The target is a TonB C-terminal domain-containing protein from Pseudoalteromonas.

Target sequence: MKILCVFLLLITSQFVHGQTTSISDQRPLADIQVQFLDQQGRWHRLQKIPNHRYPQELLNVEGKGCVISHFDISTSGQVKNIKIANIDPTRFSKQLQKVTRQLIRDWRWPEQEQQTKLTMRFDYCYESDKTRDEITQHCITQSEQECD

Starting nanobody, numbered sequentially along the chain: EVQLVESGGGVVQPGGSLRLSCAASGFIFSNYSMYWYRQAAGIERELIASITSGGSTYYVDSVKGRFTISRDNSENTMYLQMNSLRAEDTGLYYCARAPLPLRFPPGFAEDDAGYWGQGTLVTVSS

Every structure and binding outcome here is computed, and none has been measured.

The first design carries N31D+R97N+P105Y and is predicted to bind far more weakly than the starting nanobody, which remains the working design. Before the edits, binder Asn31 in CDR1 hydrogen-bonds to target Gln114. In CDR3, Arg97 grazes target Gln40, and Pro105 rests against target Arg108, Trp109 and Pro110. Tyrosine may be too bulky for the proline's place, but the variant cannot be placed reliably, and no single edit can be blamed.

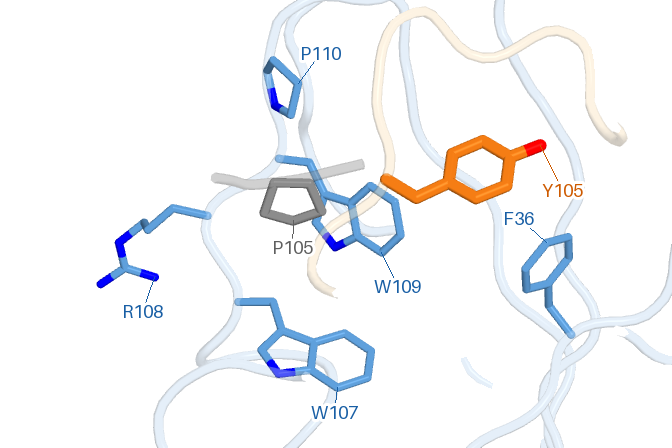
P105Y is laid onto the earlier pose, with the old side chain gray, the new one orange, and target residues including Arg108, Trp109 and Pro110 blue. In every panel, a dashed line is a polar contact in that particular model; the text counts only contacts that most of the models share.

S53N+R103L+P105Y likely makes a much poorer binder than the working design. Binder Ser53 in CDR2 only brushes target Glu113, while binder Arg103 makes a backbone hydrogen bond to target Gln112. Again no dependable complex emerges. The recurrence of P105Y casts suspicion on it, though it has company both times.

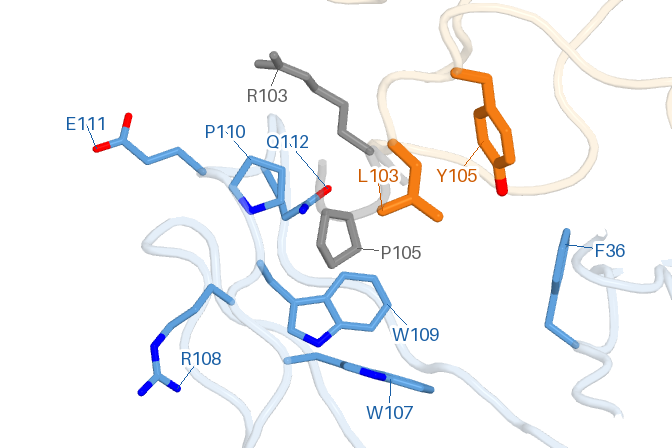
P105Y and R103L are laid onto the earlier pose, beside target Phe36 and Trp107 through Gln112.

With R103D+F108Y, the predicted hold on the target loosens sharply. Binder Phe108 lies on a hydrophobic patch formed by target Leu46, Ile49, Pro50 and Trp107, where a tyrosine hydroxyl could be costly to bury. Binder Asp103 would also bring negative charge near target Glu111 and Glu113. Both explanations are inferences, since the new binding position is uncertain.

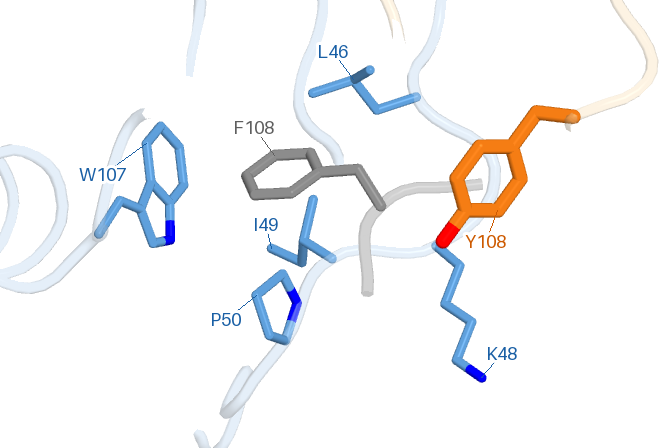
F108Y is laid onto the earlier pose, among target Leu46, Ile49, Pro50 and Trp107.

The binder carrying L102G+E110Q is expected to fall far short of the working design. Binder Leu102 nestles among target Ile73, Trp109, Gln112, Thr116 and Leu118, whereas binder Glu110 hardly reaches target Gln47. The variant finds no convincing fit. Glycine is the likelier cause, as it removes a well-embedded side chain and makes the loop more flexible.

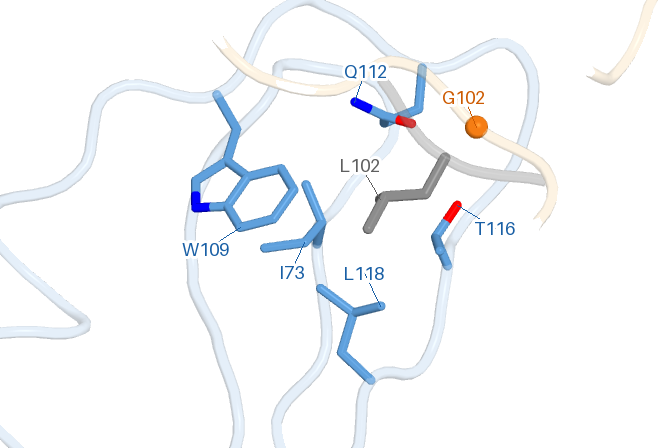
L102G is shown with target Ile73, Trp109, Gln112, Thr116 and Leu118.

R103P+F104I+F108D likely gives a far weaker binder, with no trustworthy placement on the target. Proline constrains the backbone where the binder bonds to target Gln112. Isoleucine replaces the ring lying against target Phe36, Leu46 and Trp109, and aspartate brings a charge to the hydrophobic patch. Any of these could do harm.

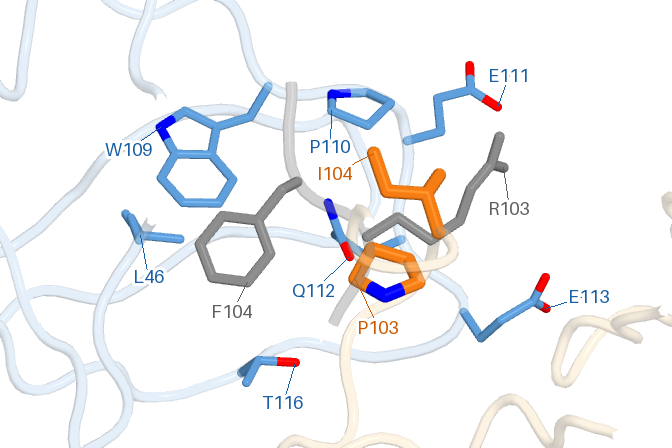
F104I and R103P are laid onto the earlier pose, near target Leu46, Trp109, Pro110 and Gln112.

With R103N+F108M+D111Q, the modelled hold tightens, and this becomes the working design. Binder Asn103 keeps the backbone bond to target Gln112, leans on Pro110 and hydrogen-bonds to the backbone of Glu111, a job that suits a short amide. Binder Met108, flexible and nonpolar, still covers target Leu46, Pro50 and Trp107, though not Ile49. Binder Gln111 pairs backbones with target Arg45 and lies against Arg45 and Gln47. Together, these gains apparently outweigh the lost hydrogen bonds from binder Tyr32 and Pro101 to target Gln39 and Thr116, respectively.

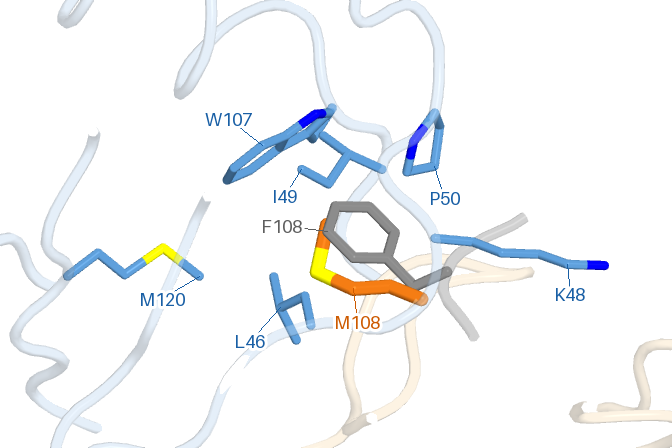
F108M is shown with target Leu46, Ile49, Pro50 and Trp107.

The design carrying N103R+M108Y+E110V is predicted to underperform the working design by a wide margin. Binder Arg103 trades asparagine's contacts with target Pro110 and Glu111 for a salt bridge to Glu113, and binder Val110 meets target Phe36. Binder Tyr108 touches target Ile49 and Trp107 but leaves Leu46 and Pro50. Poorer coverage of that patch may matter, and the new salt bridge does not rescue the combination.

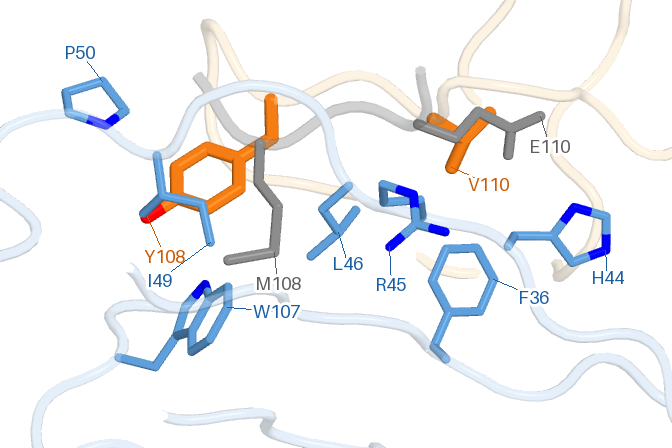
M108Y and E110V are shown with target Phe36, Leu46, Ile49, Pro50 and Trp107.

A109V+A113P likely makes a better binder, and both edits are carried forward. Binder Val109 keeps alanine's backbone pairing with target Gln47. Binder Pro113 grazes target His44, where alanine had no lasting contact, and neighbouring binder Asp112 gains a backbone hydrogen bond to that histidine. Proline may steady the loop in a suitable shape, although its effect cannot be separated from valine's.

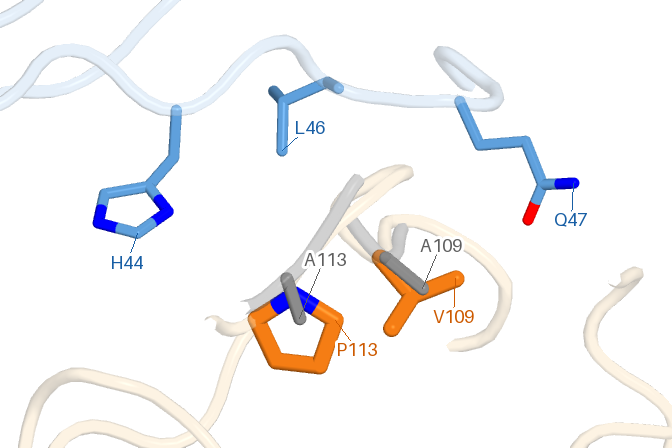
A109V and A113P are shown with target His44, Leu46 and Gln47.

With V109W+Q111D, the computed hold tightens, giving a new working design. Binder Trp109 pairs its backbone with both target Gln47 and Lys48 and also rests against them, plausibly because its broad ring can cover the nonpolar stems of their side chains. Binder position 111 returns to aspartate, keeping its backbone bond to target Arg45 while its packing moves from Arg45 to Gln47. That bond evidently does not need glutamine.

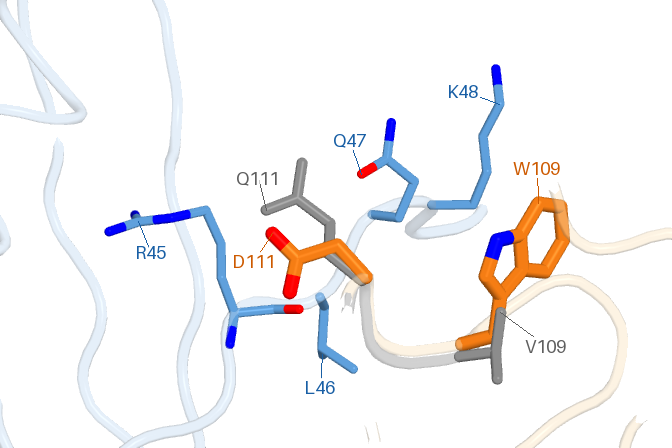
V109W and Q111D are shown with target Arg45, Leu46, Gln47 and Lys48.

The binder carrying P105L+W109Q is expected to bind much less well than the working design. Binder Leu105 retains proline's contacts with target Arg108 and Trp109 and adds Pro50 and Trp107. Binder Gln109, however, keeps only the backbone bond to target Gln47. Losing the grip on target Lys48, or proline's restraint on the loop, may cost more than leucine's reach provides.

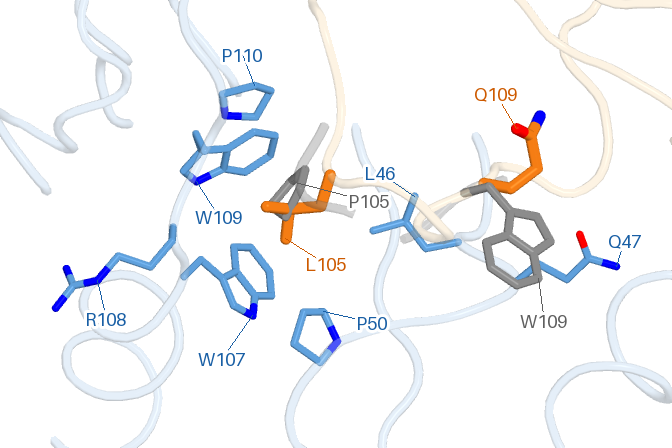
W109Q and P105L are shown with target Gln47, Pro50, Trp107, Arg108 and Trp109.

N103D+G107I likely yields a far poorer binder, whose position on the target is unresolved. Aspartate lacks the amide hydrogen that binder Asn103 probably donates to the backbone of target Glu111, and it adds negative charge beside that acidic residue. Binder Gly107 skims target Lys48, Ile49 and Pro50, where isoleucine might crowd the interface or strain the turn.

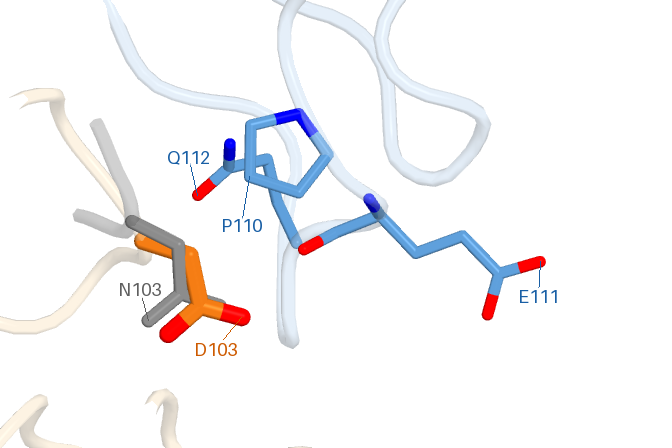
N103D is laid onto the earlier pose, beside target Pro110, Glu111 and Gln112.

With P99M+W109L, the predicted hold is essentially unchanged, and the working design stays. Binder Met99 meets target Phe36 and His44, as proline does. Binder Leu109 gives up tryptophan's packing but preserves the backbone bonds to target Gln47 and Lys48, suggesting that this pairing matters more than the ring. Binder Leu102 loses target Ile73, and binder Asp112 its bond to target His44, while binder Asp111 gains packing against target Arg45.

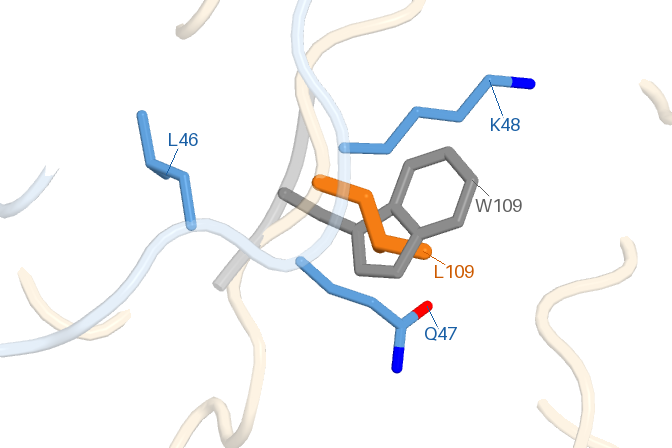
W109L is shown with target Leu46, Gln47 and Lys48.

The design carrying L100W+W109R is computed to trail the working design badly. Binder Trp100 keeps leucine's contacts with target Phe36 and Asp38 but swaps Gln39 for His44. Its bulk may displace its neighbours, since binder Pro99 leaves target Phe36 and binder Leu102 leaves target Ile73 and Thr116. Binder Arg109 retains only the backbone bond to target Gln47, and its positive charge may sit poorly beside target Lys48.

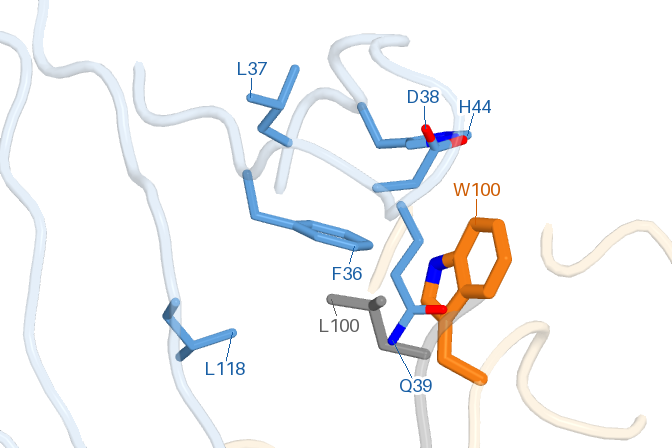
L100W is shown with target Phe36, Asp38, Gln39 and His44.

W109K+P113H+G114Q likely makes a much weaker binder, and the nanobody shifts on the target. Binder Lys109 loses its backbone pairing and only brushes target Lys48, while binder His113 makes no consistent contact. Binder Gln114 newly reaches target Phe36 and His44, but binder Asp111 loses its bond to target Arg45 and binder Phe104 leaves target Leu46. Charge repulsion and the loss of a stiffening proline could both pull the loop out of alignment.

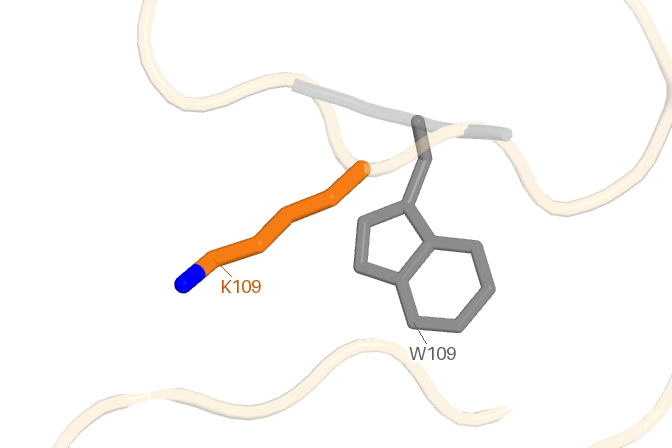
W109K is shown with the old binder laid onto the new pose and no target residue near enough to draw.

With F104P+W109L, the modelled hold loosens greatly. Binder Phe104 lies against target Phe36, Leu46 and Trp109, whereas proline makes only glancing contact with target Trp109 and Pro110. Binder Leu109 keeps its backbone bonds and is tolerated alongside P99M, so the evidence points to F104P, which presumably leaves a hydrophobic surface uncovered.

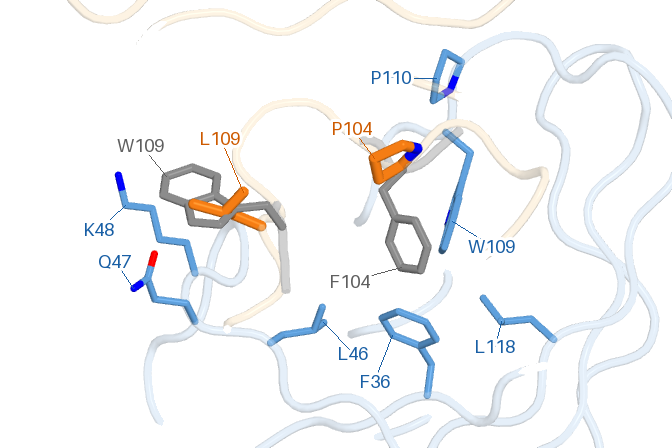
W109L and F104P are shown with target Phe36, Leu46, Gln47, Lys48 and Trp109.

The binder carrying G107D+M108V is predicted to be far weaker than the working design. Binder Asp107 merely grazes target Lys48, forming no salt bridge. Binder Val108 still meets target Leu46 and Pro50 but seems too short to reach Trp107. Binder Pro105 also moves from target Arg108 and Trp109 to Pro110, hinting that the edits reshape this turn.

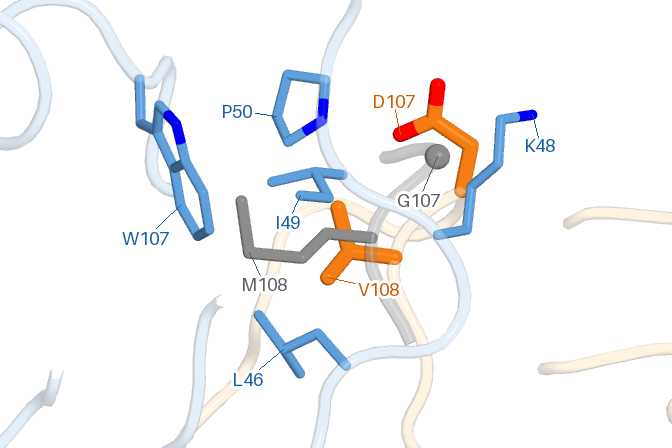
M108V and G107D are shown with target Leu46, Lys48, Pro50 and Trp107.

E110V+D112T likely gives a much poorer binder. The local contacts do not explain why: binder position 110 still touches target Phe36, and position 112 keeps its backbone bond to target His44. Binder Trp109 does lose its backbone bond to target Lys48, and removing two acidic side chains might weaken attraction to this basic stretch of the target.

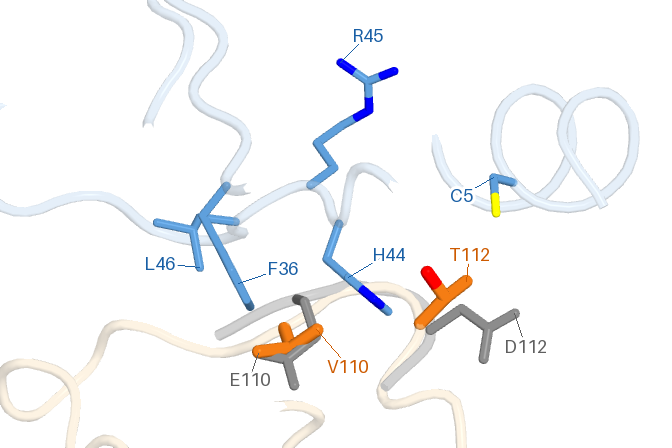
E110V and D112T are shown with the old binder laid onto the new pose, near target Phe36, His44, Arg45 and Leu46.

The best design overall is the working design reached with V109W+Q111D. It differs from the start by R103N+F108M+A109W+A113P and is predicted to bind far better, with a confidently modelled interface.

Final sequence: EVQLVESGGGVVQPGGSLRLSCAASGFIFSNYSMYWYRQAAGIERELIASITSGGSTYYVDSVKGRFTISRDNSENTMYLQMNSLRAEDTGLYYCARAPLPLNFPPGMWEDDPGYWGQGTLVTVSS

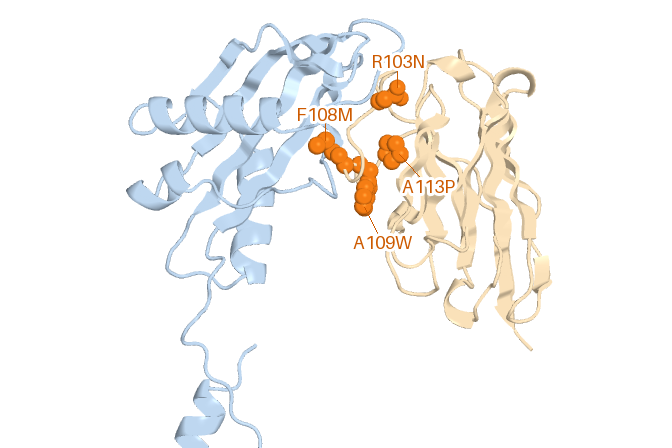
The whole final complex is shown with the target pale blue, the binder pale orange, and side chains that differ from the start as orange spheres.

The predictions favor an interface carried by CDR3, with a hydrophobic core. Binder Leu102 sits by target Ile73, Trp109 and Leu118, and the ring of binder Phe104 by target Phe36, Leu46 and Trp109. Binder position 108 suits a long nonpolar side chain, such as methionine, spanning target Leu46, Pro50 and Trp107. Around this core, the favored binder has a short neutral amide at 103, proline at 105 and glycine at 107.

They also favor backbone bonds from binder positions 109, 111 and 112 to the target stretch from His44 to Lys48, with tryptophan or perhaps leucine at binder 109, acidic residues at 110 and 112, and proline at 113. Because edits always come in groups, these preferences remain inferences. In the binder, the predictions argue against stripping down 102 or 104, enlarging 100, 105 or 107, placing aspartate at 103, using tyrosine, aspartate or valine at 108, and putting glutamine or a positive charge at 109.